The target is the UPF0235 protein ENS88_08185 from a Limisphaerales bacterium.

Target sequence: MKCLIPTSNGVLLKLKVQPRASKNQIVGLHGDYLRLRINAPPCENAANEALIEYLSEVLQCPKSRLSIVHGHKSSIKTLSITNMDLDHISSILESQISSK

Starting antibody Fv, numbered sequentially along each chain: VH: EVQLQESGPSLVKPSQTLSLTCSVTGDSIGANDASWIRKFPGNKLEYMGYIIYRGRIYYHPSLKSRISITRDTSKNQHYLQLSSVTTEDTATYYCANFLLYYWGEGTLVTVSA VL: DIVLTQSPATLSVTPGDSVSLSCRASQSISKFLHWYQQKSHESPRLLIKYTSTLLSGIPSRFSGSGSGTDFTLSINSVETEDFGMYFCQQQYSDLFTFGGGTKLEIK

All structures and binding changes here are computed predictions, not measurements.

The first mutant combines heavy-chain Y53S in CDR-H2 with light-chain Q91S in CDR-L3. Y53 only grazes target S8, while the Q91 backbone hydrogen-bonds to target R65 and N83. Is it predicted to bind more weakly than the starting design, or more strongly?

Much more strongly, by prediction, and it becomes the current lead. S53 still grazes S8 and S91 keeps the R65 bond, though the N83 bond drops out and light-chain F32 stops packing on R65. Smaller side chains may let the loops settle, but the contacts don't explain the gain.

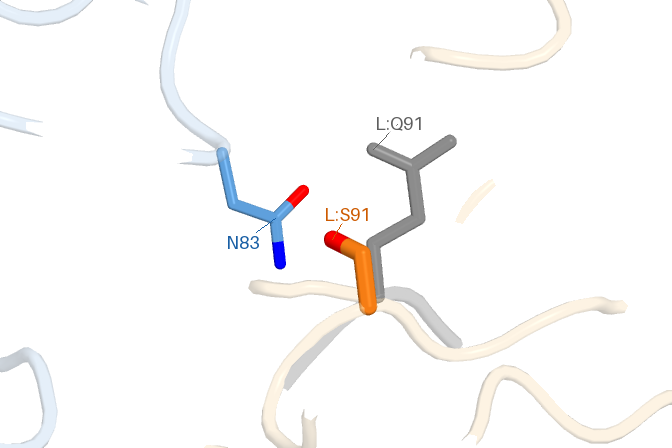
Light-chain Q91S beside target N83, with the old side chain in gray, the new one in orange and target residues in blue. The close-ups each come from a single predicted structure, whose polar contacts are dashed; the text goes by what most predictions agree on, which may be fewer bonds.

Next come heavy-chain R54A in CDR-H2 and light-chain I29V in CDR-L1, where neither old residue holds a steady target contact. Would this be a stronger or a weaker candidate?

Stronger, the prediction suggests, and both substitutions carry forward. The new residues make no steady contact either, but heavy-chain Y101 now packs against target D85, so the benefit is probably indirect.

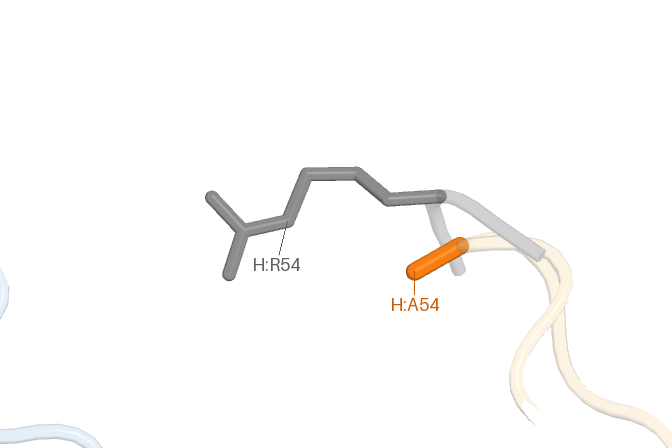
Heavy-chain R54A, with no target residue near enough to draw.

Heavy-chain I29 in CDR-H1 brushes target S8, and heavy-chain L99 in CDR-H3 rests against target N83 and D85. Should I29L with L99I be considered a downgrade?

Yes, a large predicted downgrade. L29 still brushes S8, but I99 has no steady contact and heavy-chain Y101 loses its packing on D85. Isoleucine branches closer to the backbone than leucine and may fit this target loop poorly, though I29L could share the blame.

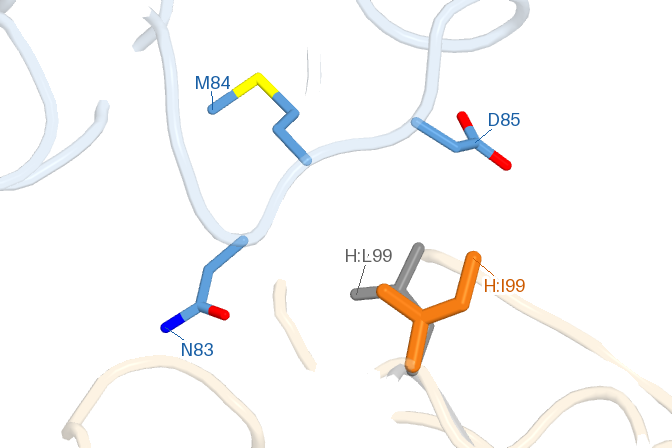
Heavy-chain L99I with target N83, M84 and D85.

Light-chain K49, a framework residue, forms salt bridges with target D85 and D87. In the current lead, the light-chain S91 backbone bonds to target R65 and N83. What is K49Y with S91P likely to do to predicted binding?

Likely diminish it sharply, and no reliable bound pose emerges. Tyrosine lacks the positive charge that suits those aspartates, and proline restricts the backbone. Either could account for the loss.

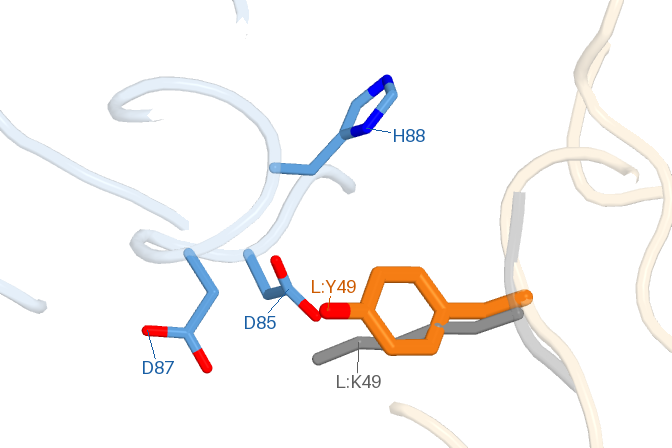
Light-chain K49Y overlaid on the lead's pose, with target D85, D87 and H88.

Heavy-chain D33 in CDR-H1 hydrogen-bonds to and packs against target S8. Light-chain F32 in CDR-L1 lies against target Q60, C61 and M84. Where does D33P with F32Y land relative to the current lead?

Far below it in predicted binding, with its placement on the target uncertain. Proline cannot replace aspartate's side-chain hydrogen bond, and tyrosine brings a hydroxyl into a partly nonpolar patch. This mutant cannot separate the two effects.

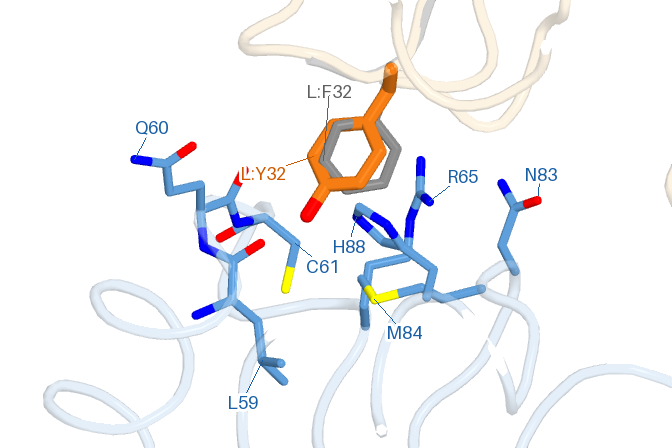
Light-chain F32Y overlaid on the lead's pose, with target L59, Q60, C61, R65, N83, M84 and H88.

In CDR-L3, light-chain D94 makes a salt bridge with target R65, and light-chain F96 packs against target N83. Is D94Y with F96T predicted to bind more weakly or more strongly?

Much more weakly, most likely, and the model cannot settle on a complex. Removing the arginine's charge partner and trading a broad ring for a small polar group are both plausible causes.

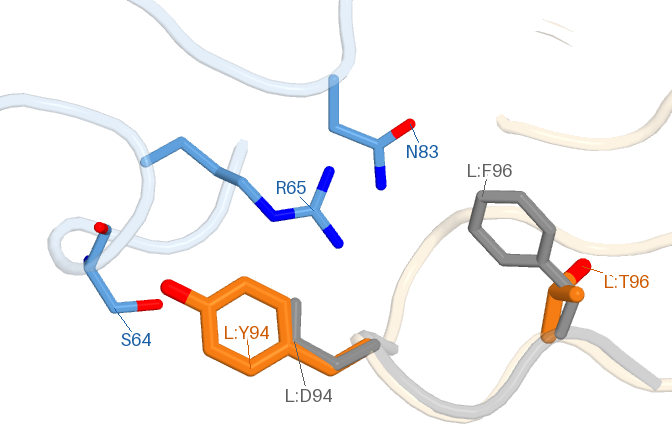
Light-chain D94Y and F96T overlaid on the lead's pose, with target S64, R65 and N83.

Heavy-chain S53 now hydrogen-bonds to target S8. Light-chain Y92 in CDR-L3 lies against target P62 and bonds to R65 through its backbone. Does S53K with Y92V make a stronger or a weaker candidate?

A far weaker one, by prediction. K53 merely brushes S8, and V92 keeps the backbone bond but loses P62, while light-chain F32 regains packing on R65. Aromatic rings stack well on proline, so the missing ring may matter, as may the lost serine bond.

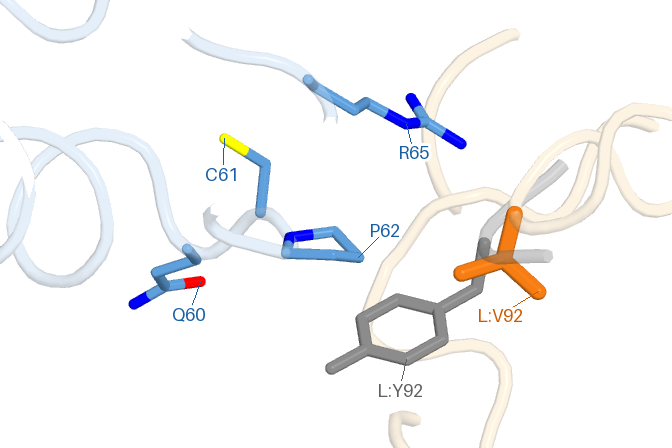
Light-chain Y92V with target Q60, C61, P62 and R65.

Heavy-chain F98 in CDR-H3 packs against target N9 and N83, and light-chain S30 in CDR-L1 hydrogen-bonds to the backbone of target Q60. Is F98S with S30N a downgrade?

No, it is a predicted upgrade and becomes the current lead. S98 only lightly touches target S8 and N9, while N30 preserves the Q60 bond. A small polar residue may suit this polar loop better than a bulky ring, but the contacts show no clear gain and neither substitution is tested alone.

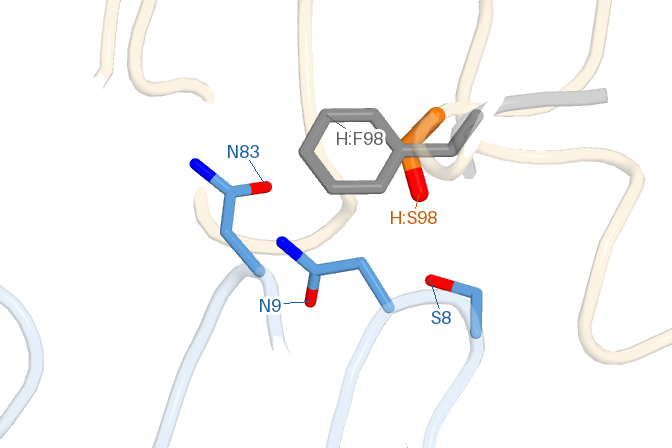
Heavy-chain F98S with target S8, N9 and N83.

Heavy-chain G30 in CDR-H1 skims target S8, while light-chain Y92 still contacts target P62 and R65. What are G30Y and Y92F expected to do to binding?

Likely little, so the current lead stays. Y30 also just skims S8, and F92 keeps both the P62 packing and the backbone bond to R65. The hydroxyl at position 92 appears dispensable as long as the ring remains.

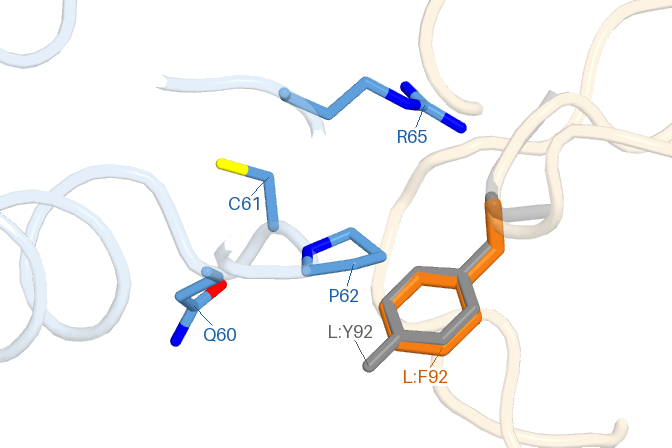
Light-chain Y92F with target Q60, C61, P62 and R65.

Light-chain Y50 in CDR-L2 packs against target M84, D85 and H88 and hydrogen-bonds to the D85 backbone. Light-chain F96 sits against target N83. Where does Y50G with F96P land?

Far below the current lead in the prediction, without a trustworthy pose. Glycine offers none of tyrosine's surface or its hydroxyl, and proline removes another ring while constraining CDR-L3. Both changes probably strip away useful packing.

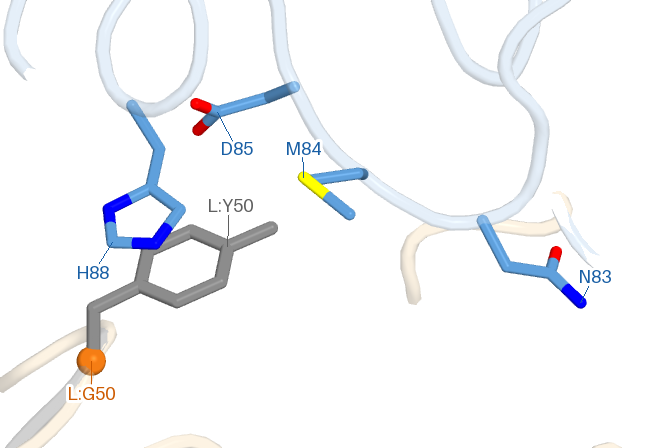
Light-chain Y50G overlaid on the lead's pose, with target N83, M84, D85 and H88.

Heavy-chain I52 in CDR-H2 packs against target N9. Here I52N is paired with light-chain Y92F, at the position facing target P62 and R65. Is this mutant predicted to bind more weakly or more strongly?

More weakly, most likely. N52 makes only glancing contact with N9, and light-chain Y50 loses its packing on target M84. F92 again keeps its contacts and was tolerated alongside heavy-chain G30Y, so I52N is the likelier cause, perhaps because asparagine offers less packing surface.

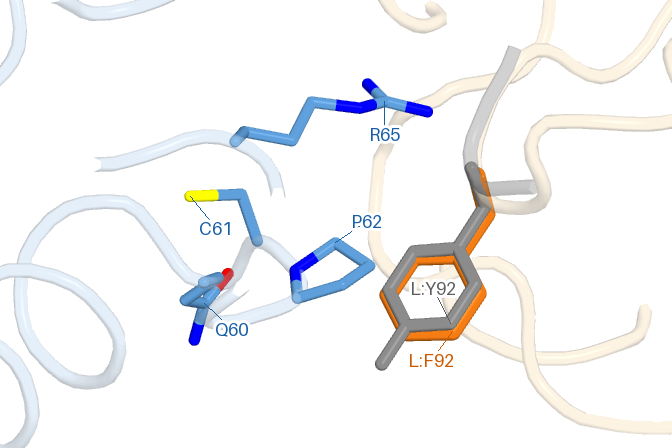
Light-chain Y92F beside target Q60, C61, P62 and R65.

Heavy-chain I29 now packs against target T7 and S8. Light-chain K49 lies against target D85 and forms salt bridges with it and D87. Is I29L with K49D a stronger or a weaker candidate?

Far weaker, it seems, and no dependable complex is predicted. Aspartate puts negative charge beside two acidic residues, so repulsion is a natural explanation. Still, both mutants carrying I29L fare badly, and it cannot be assumed harmless.

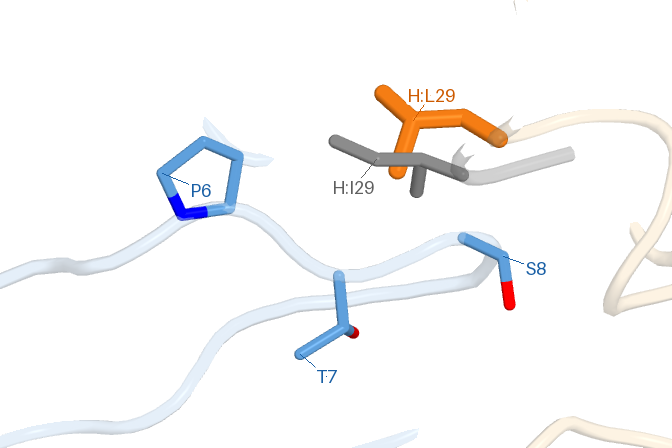
Heavy-chain I29L overlaid on the lead's pose, with target P6, T7 and S8.

In CDR-H3, heavy-chain L99 packs against target N9, N83 and D85, and heavy-chain Y101 both packs against and hydrogen-bonds to D85. Should L99N with Y101E count as a downgrade?

Yes, a steep one by prediction, with the binding pose left in doubt. Asparagine gives up leucine's nonpolar surface, and glutamate may repel D85 where tyrosine could donate a hydrogen bond.

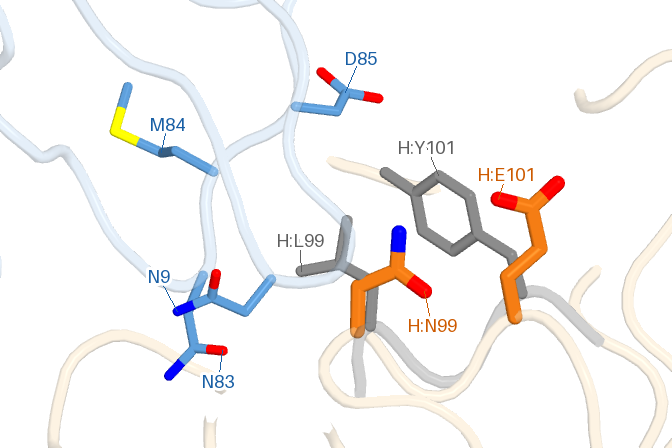
Heavy-chain L99N and Y101E with target N9, N83, M84 and D85.

Heavy-chain D33 hydrogen-bonds to target S8, while light-chain Y50 covers target M84, D85 and H88. What is D33S with Y50E likely to do to predicted binding?

Likely reduce it greatly, and the model finds no convincing placement. Serine may be too short to keep the S8 bond, and glutamate replaces a well-packed ring with negative charge near D85.

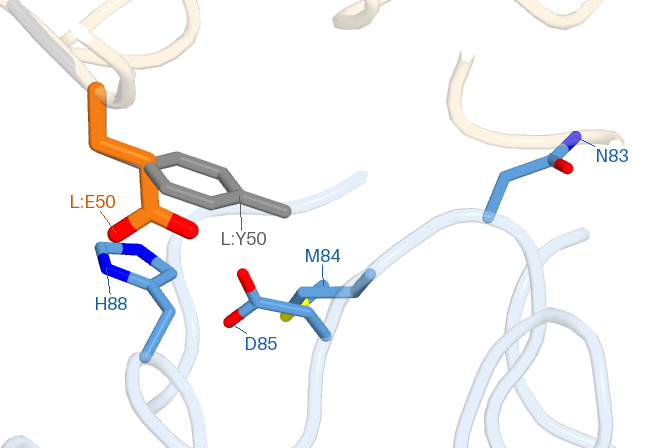
Light-chain Y50E overlaid on the lead's pose, with target N83, M84, D85 and H88.

Heavy-chain R56 in CDR-H2 just brushes target S64, and light-chain F32 packs against target Q60, C61 and M84. Where does R56S with F32Y land?

Far below the current lead in predicted binding. S56 has no steady contact. Y32 keeps the old packing, reaches target H88 and hydrogen-bonds to the backbone of target L59, but light-chain N30 loses its bond to Q60. The hydroxyl may shift CDR-L1, which would fit the earlier poor result with F32Y, though neither mutant isolates it.

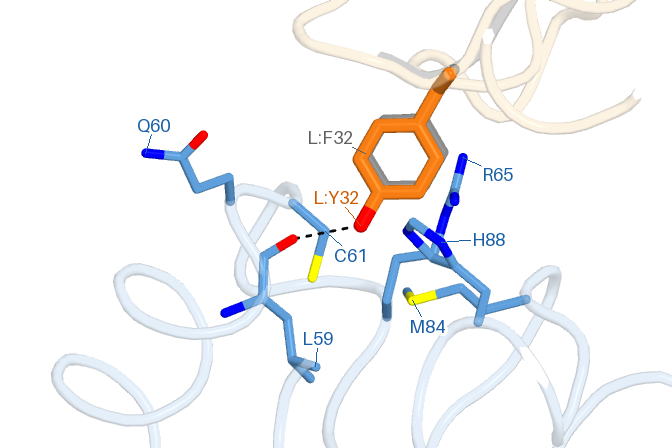
Light-chain F32Y with target L59, Q60, C61, R65, M84 and H88.

The best design overall carries heavy-chain Y53S, R54A and F98S with light-chain I29V, S30N and Q91S. It has a confidently modelled interface and is predicted to bind far better than the starting design.

Final sequence: VH: EVQLQESGPSLVKPSQTLSLTCSVTGDSIGANDASWIRKFPGNKLEYMGYIISAGRIYYHPSLKSRISITRDTSKNQHYLQLSSVTTEDTATYYCANSLLYYWGEGTLVTVSA VL: DIVLTQSPATLSVTPGDSVSLSCRASQSVNKFLHWYQQKSHESPRLLIKYTSTLLSGIPSRFSGSGSGTDFTLSINSVETEDFGMYFCQQSYSDLFTFGGGTKLEIK

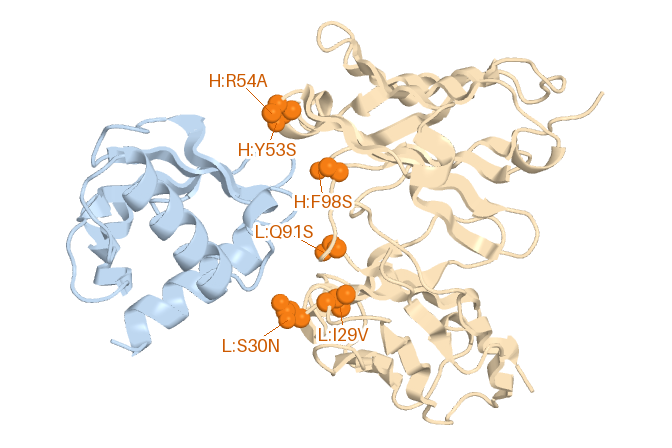
The final complex, with the target in pale blue, the binder in pale orange and side chains that differ from the start as orange spheres.

So what does this target want? Since substitutions come in pairs, each position's role is an inference. The predictions favor complementary charges, with lysine at light-chain 49 facing target D85 and D87, and aspartate at light-chain 94 facing target R65. They also favor aromatic rings, with light-chain F32 on target Q60, C61 and M84, light-chain Y50 and heavy-chain Y101 around target D85, light-chain F96 on target N83, and tyrosine or phenylalanine at light-chain 92 on target P62.

Along the target's T7 to N9 loop, the predictions favor nonpolar packing from heavy-chain I29, I52 and L99, plus a hydrogen bond from heavy-chain D33. Small serines are welcome at heavy-chain 53 and 98 and light-chain 91, and a short polar residue at light-chain 30 can bond to the target Q60 backbone. The predictions argue against acidic residues near target D85 and D87, prolines at the contact positions tried, and shrinking the rings listed above. Even conservative swaps such as heavy-chain L99I and light-chain F32Y call for caution, since they appear only in mutants predicted to bind far worse.